Q: The target is an HTH luxR-type domain-containing protein from unclassified Sporosarcina: MTEKQIEELLKDYHWMVNSVRVMRENLQDVGGKLTAQYGIEAAMPKAQGGSSDPVYTEVVRRSKHFKTIEGYENKIKLIQEYIHIIQDTREKEVLHWILEGKGYSWIARHMGLSHTHIKRFFSSIAKKISKDVQDVQNVQKCI

The starting antibody Fv, numbered sequentially along each chain, is: VH: QVQLQESGPGLVKPSQTLSLTCTVSAYSSDSLYIENWIRQHPGKGLEWIGYIWPVEFTFYNPSLKSRVTISRDTSKNQFSLKLSSVTAADTAVYYCARIDGVYGRWSWGQGTTLTVSS VL: DIQMTQSPSSLSASVGDRVTITCRASQNIRNVLAWYQQKPGKVPKPLIYSTSNRQSGVPSRFSGSGSGTDFTLTISSLQPEDVATYFCHQHYSRYNTFGAGTKLELK

The two are predicted to dock like this:
Amino acid sequence: MTEKQIEELLKDYHWMVNSVRVMRENLQDVGGKLTAQYGIEAAMPKAQGGSSDPVYTEVVRRSKHFKTIEGYENKIKLIQEYIHIIQDTREKEVLHWILEGKGYSWIARHMGLSHTHIKRFFSSIAKKISKDVQDVQNVQKCI
Amino acid sequence: QVQLQESGPGLVKPSQTLSLTCTVSAYSSDSLYIENWIRQHPGKGLEWIGYIWPVEFTFYNPSLKSRVTISRDTSKNQFSLKLSSVTAADTAVYYCARIDGVYGRWSWGQGTTLTVSS
Amino acid sequence: DIQMTQSPSSLSASVGDRVTITCRASQNIRNVLAWYQQKPGKVPKPLIYSTSNRQSGVPSRFSGSGSGTDFTLTISSLQPEDVATYFCHQHYSRYNTFGAGTKLELK
Repeated sequence: MTEKQIEELLKDYHWMVNSVRVMRENLQDVGGKLTAQYGIEAAMPKAQGGSSDPVYTEVVRRSKHFKTIEGYENKIKLIQEYIHIIQDTREKEVLHWILEGKGYSWIARHMGLSHTHIKRFFSSIAKKISKDVQDVQNVQKCI
Repeated sequence: QVQLQESGPGLVKPSQTLSLTCTVSAYSSDSLYIENWIRQHPGKGLEWIGYIWPVEFTFYNPSLKSRVTISRDTSKNQFSLKLSSVTAADTAVYYCARIDGVYGRWSWGQGTTLTVSS
Repeated sequence: DIQMTQSPSSLSASVGDRVTITCRASQNIRNVLAWYQQKPGKVPKPLIYSTSNRQSGVPSRFSGSGSGTDFTLTISSLQPEDVATYFCHQHYSRYNTFGAGTKLELK
């Protein structure tokens, strides 16, 4: 993954975690019963024209939600597996607040630094994570 | 300041399922915190049981994996341990613990003693 | 699975002594290591996180150092209240492991 891709993942972390929780809560009141009784794939339509059955419509909606949730969860997992490599104290603090959903201006004020300093710390964080991700991918590719 | 408090039965019969709950006093975003269960057998060292990530990803000690379930109830600020088919070998003090994923700082509960006896 | 080898298993020292306890990891764990103090009948108390950072309220005589596979907890001047068992804890891998502990006693 590129440095820019890592930056976007880190900025998205906080809302991805919150979104997954909300999405899973919304599915819990119906999804568990439907999944236990029919299975998501067993309830999916096999013919054109669809169905007006409320159970069928809800299963289709939940299938789309599961794919979105899985996508966010994979991105969250990636972040959580690699954030440990950041060892510099100032970089840790910048990373912490980015992952808590704070913007550069808030972090700059909180740390008593310029917006430009925060931006440089964040770029350094993303570069370190990007390199470690690439190193793991290269080892796996050689095997 | 985060405080963790274990609760559970204290005594469980062999072959039953142990169920423990940890209550976290600080209501806050937990997007960075990882919730753990750890135990200590009488006169022994510490054994990590497993943990749960903010989005309910769980990882368990391979030696316990077949018997362990860790879950979270965010509406109650609680997370739980279930350990099935207990034996006397499961007698221990059980701790819940939380780690800050970025800073790596740990907070531990007070521990609760579980005895498995007929 | 990452094994933590802690040494010594027990240790006697006098008040004022410098005490050194070591942990060795079977694999590189970067700096993802914590140290704990446990007194009899008490919960483990976190001392050091990320190899070298003191937890809030931990006396400055406690310090941690190391990286990769070799880690050290140092007590610069032993006090009577430091009598305890000390543990290291790696949490770099998904499967956390602890050292077997070092029992520290006064002479």

A: All structures and binding changes here come from a model's assessment of each interface, computed rather than measured.

Q: What does VH P54→V + V55→S + F57→T + Y103→V do?

A: Predicted affinity falls sharply. In the parent, VH V55 rests against target V17, V20 and I76, VH F57 against target E73 and K77, and VH Y103 against target K92, E93 and H96. The mutant cannot be placed reliably. Shrinking all three side chains plausibly sacrifices too much buried surface, and the parent stays.

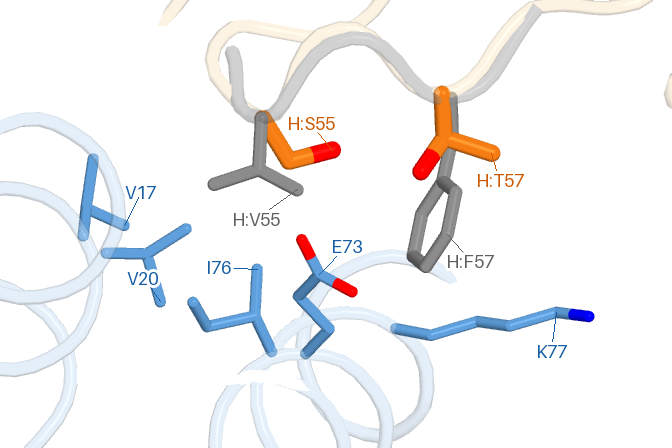
VH V55→S + F57→T overlaid on the parent's pose near target V17, V20 and K77, with old side chains gray, new ones orange and target residues blue. These views use one predicted model apiece and draw its polar contacts as dashes; the text goes by what most predictions agree on, which may be fewer bonds.

Q: How about VH S31→W + V55→Y + F57→R with VL V32→R?

A: This is expected to hurt badly, so it is dropped. The parent's VH S31 makes a backbone hydrogen bond to target Y13, and VL V32 touches target H84. No dependable arrangement emerges for the mutant. Larger side chains may crowd the interface, and arginine at VH 57 could repel target K77.

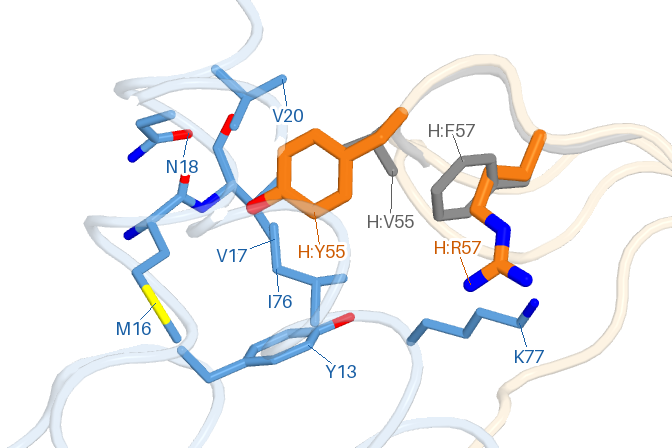
VH V55→Y + F57→R on the parent's pose, beside target V17, V20, I76 and K77.

Q: And VH L32→Y + F57→W with VL R30→K + N31→D?

A: Predicted affinity falls steeply, leaving the parent in place. VH L32 normally nestles among target Y13, H96, L99 and E100, while VL R30 forms a salt bridge with target D132 and VL N31 meets target Q87. Tyrosine may not fit the leucine's space, but the mutant's position is too uncertain to tell.

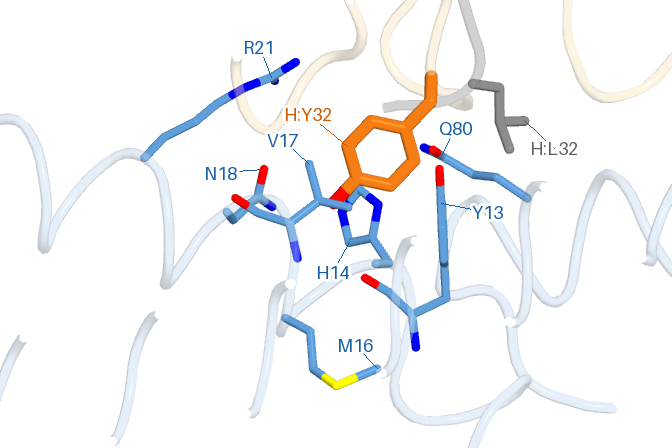
VH L32→Y superimposed on the parent's pose, with target Y13, H14 and V17.

Q: What happens with VH W53→Q + P54→Y + Y103→N and VL N31→L?

A: The set is expected to hurt greatly and is not kept. It removes the VH W53 ring from target Q80 and the VH Y103 ring from target K92, E93 and H96. It also replaces VH P54, whose backbone bonds to target R21. Lost aromatic packing is one possible cause, though the new contacts are unresolved.

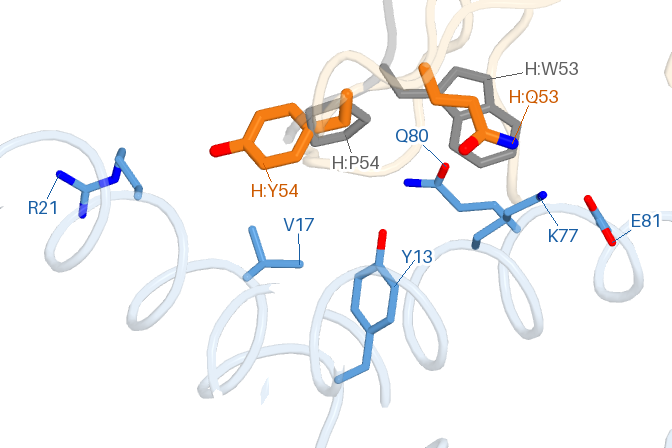
VH P54→Y + W53→Q near target V17, R21 and Q80.

Q: What about VH P54→G + G101→S + Y103→F with VL S50→K?

A: Predicted affinity falls far below the parent's, with no trustworthy placement, so these edits are discarded. In the parent, VL S50 hydrogen-bonds to target K92, and VH G101 only grazes target I83. Lysine at VL 50 could bring two positive charges together, while glycine in place of proline may loosen CDR-H2.

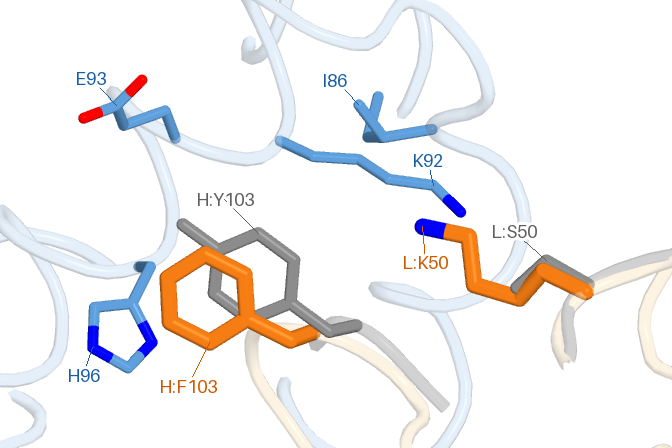
VH Y103→F and VL S50→K on the parent's pose, near target K92, E93 and H96.

Q: How does VH S31→L + Y103→R fare?

A: Predicted affinity rises, and this becomes the parent. VH L31 keeps the backbone bond to target Y13 and adds packing against target H14 and V17, which serine did not cover. VH R103 gains a salt bridge with target E93 and a hydrogen bond to target H96. The extra nonpolar contact, the charge pairing or both could be responsible.

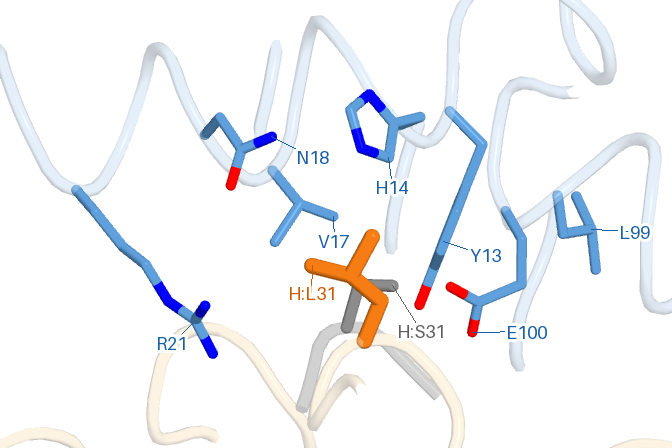
VH S31→L beside target Y13, H14 and V17.

Q: What comes of VH W53→K + V55→L + F57→W with VL N31→R?

A: These are expected to help, and all four carry forward. VH K53 trades packing on target Q80 and I83 for a hydrogen bond to that glutamine. VH L55 retains valine's contacts, reaches target R21 and makes a backbone bond to target R24. VH W57 keeps target E73 and K77 while exchanging target Q80 for I76, and VL R31 adds a hydrogen bond to target Q87. Fuller coverage of the hydrophobic patch may contribute, although no edit is isolated.

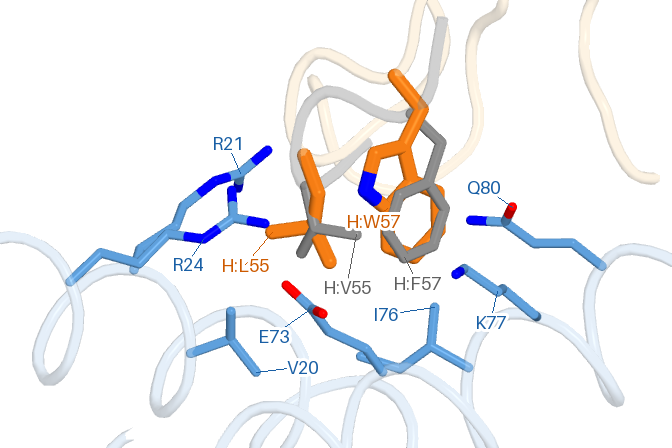
VH V55→L + F57→W among target V20, R24, E73, I76 and K77.

Q: And VH D30→E with VL R30→N + Y49→F?

A: Predicted affinity falls, so the parent stands. VL N30 loses arginine's salt bridge with target D132 and its packing on target H84. VH E30 still pairs with target R21 but loses the backbone bond, and the bond between VH K53 and target Q80 disappears too. Framework position VL 49 skims target K92 either way, so the lost contacts are the likelier cause.

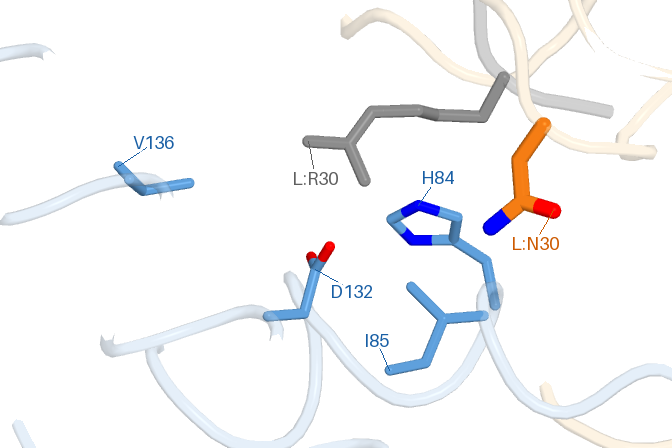
VL R30→N with target H84, I85, D132 and V136.

Q: What is the effect of VH L32→Y + L55→Q + V102→D with VL R30→K?

A: It is expected to hurt severely, and nothing carries forward. The parent's VH V102 lies against target K92, L95 and H96, and VH L55 covers target V17, V20 and I76. The mutant has no credible docked structure, but burying an aspartate and an amide at these sites would probably be costly.

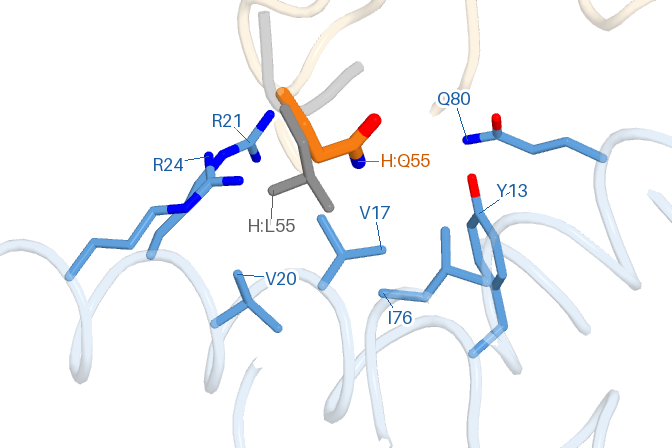
VH L55→Q overlaid on the parent's pose near target V17, V20 and I76.

Q: How about VH P54→V + G101→I + R103→Y?

A: Predicted affinity rises, giving a new parent. VH V54 now packs against target V17, and VH I101 against target Q80 and I83, where proline and glycine made only glancing contact. Restoring VH Y103 gives up the salt bridge with target E93 but lays a ring against target K92 and H96. VH L55 loses target R21 and I76. The new hydrophobic contacts seem to outweigh these losses.

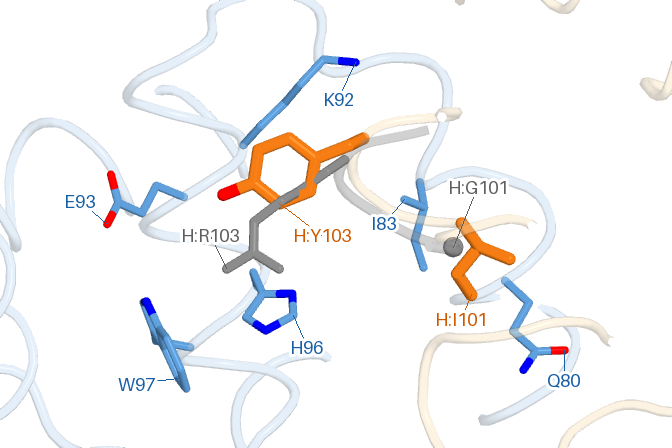
VH R103→Y + G101→I beside target Q80, I83, K92 and H96.

Q: What does VH L55→I + D100→L + Y103→Q with VL S50→T do?

A: Predicted affinity falls a long way, and the parent is retained. VH Q103 keeps the backbone bond to target K92 but loses the ring's packing there and on target H96. VH I55 loses the backbone bond to target R24 while reaching target E73, VH L100 gains contact with target H96, and VL 50 stays peripheral. The missing ring is a reasonable suspect.

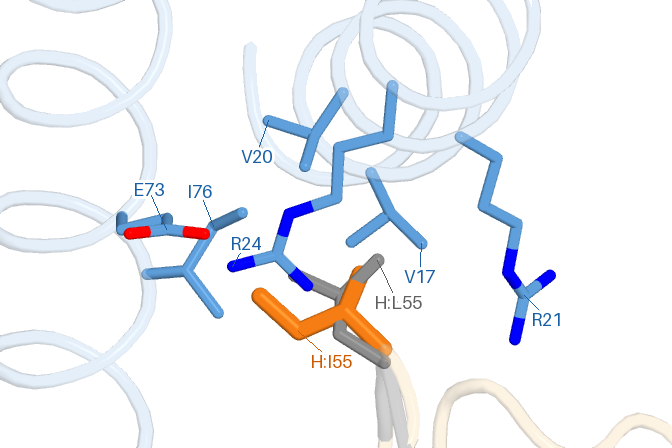
VH L55→I near target V20, R24 and E73.

Q: And VH E35→Y + W57→F?

A: Predicted affinity is essentially unchanged, so the parent stays. Neither residue at VH 35 contacts the target consistently. VH F57 holds target E73 and K77 but loses target I76, while VH K53 gains packing on target Q80 and VH R72 approaches the like-charged target R21. Either aromatic appears acceptable at VH 57.

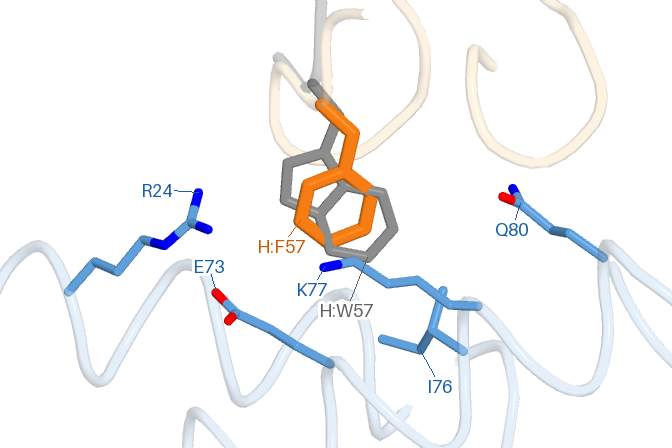
VH W57→F against target E73, I76 and K77.

Q: What about VH L31→I + L32→I + V102→I with VL Y92→N?

A: This is expected to hurt considerably and is set aside. VH I31 and I102 keep their predecessors' partners, but VH I32 loses target Y13 and E100, and VL N92 loses target H84. New hydrogen bonds from VH Y103 and VL R30 apparently cannot compensate. Isoleucine branches closer to the backbone than leucine, so shape may matter at VH 32, as may the ring at VL 92.

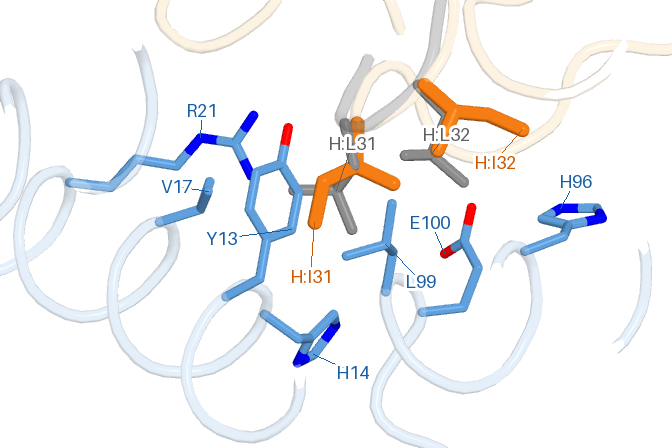
VH L31→I + L32→I among target Y13, H14, L99 and E100.

Q: How does VH K53→Y + W57→R + Y103→W turn out?

A: Predicted affinity falls, and the edits are dropped. VH R57 loses tryptophan's contacts with target E73, I76 and K77, perhaps because its charge sits poorly beside that lysine. VH W103 shifts from target H96 toward target T89 and E93, losing the backbone bond to target K92. VH Y53 both bonds to and packs against target Q80, but VH I101 loses touch with that residue.

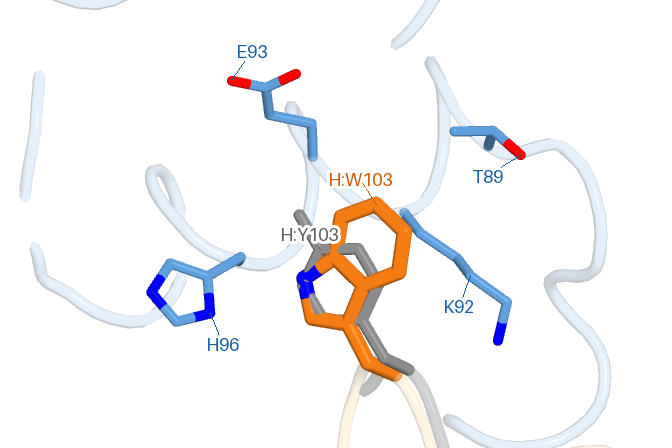
VH Y103→W with target T89, K92, E93 and H96.

Q: What follows from VH L31→M + L55→D + Y103→V with VL R30→Y?

A: These edits are expected to hurt heavily, so the parent remains. The mutant's placement is uncertain. It puts a charge where VH L55 meets target V20, removes the VH Y103 ring and forfeits the VL R30 salt bridge with target D132, any of which could matter.

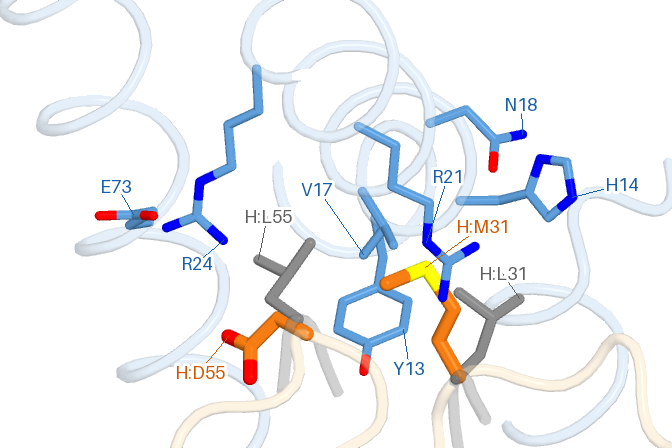
VH L31→M + L55→D on the parent's pose, near target Y13, V17 and R24.

Q: And VH E35→Y + D100→H + V102→L + G104→Q?

A: Predicted affinity rises, and all four are kept. VH L102 meets target I83, K92, L95 and H96, just as valine did. VH H100 and Q104 merely brush target H96 and H84 respectively, and VH Y35 makes no lasting contact. VH L32 loses target H96, and the backbone bonds to target R24 and K92 disappear. Leucine may fill its site better, but the contacts do not explain the gain.

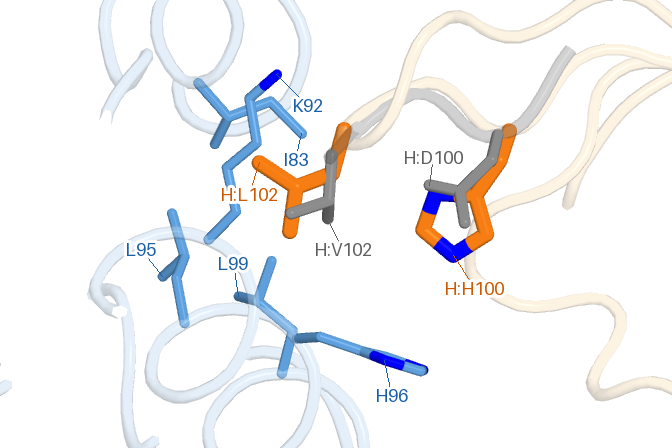
VH V102→L + D100→H near target I83, K92, L95 and H96.

Q: Which design is best overall?

A: That mutant is, with predicted affinity far above the start and a confidently modelled interface: VH: QVQLQESGPGLVKPSQTLSLTCTVSAYSSDLLYIYNWIRQHPGKGLEWIGYIKVLEWTFYNPSLKSRVTISRDTSKNQFSLKLSSVTAADTAVYYCARIHILYQRWSWGQGTTLTVSS VL: DIQMTQSPSSLSASVGDRVTITCRASQNIRRVLAWYQQKPGKVPKPLIYSTSNRQSGVPSRFSGSGSGTDFTLTISSLQPEDVATYFCHQHYSRYNTFGAGTKLELK

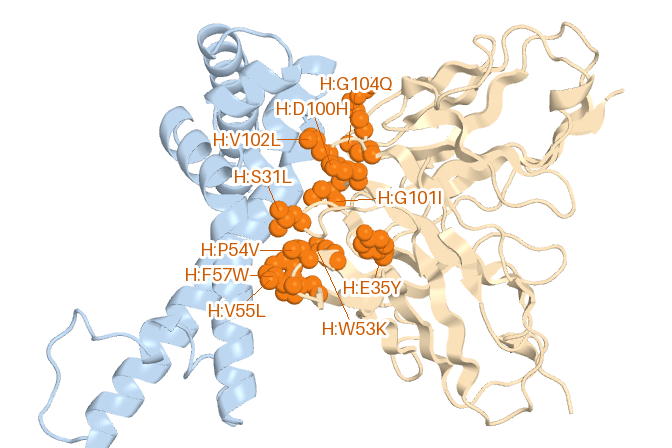
The whole final complex, with the target pale blue, the binder pale orange and side chains that differ from the start as orange spheres.

Q: What does this target want from a binder?

A: The predictions favor well-fitted hydrophobic side chains along its helices. VH L31 and L32 cover target Y13, H14, L99 and E100; VH V54 and L55 cover target V17 and V20; and VH I101 and L102 span target Q80, I83, L95 and H96. Tryptophan or phenylalanine suits VH 57, against target E73 and K77. Tyrosine or arginine suits VH 103, beside target H96.

Around that packing, they favor a hydrogen-bonding side chain at VH 53 for target Q80, arginine at VL 30 for target D132, and VL R31 against target Q87, with VL V32 and Y92 on target H84.

They argue against polar or charged residues at VH 55, arginine at VH 57, small or neutral amide side chains at VH 103, and replacing VH L32 or VL R30. Because every mutant combines edits, these preferences for individual positions remain inferences.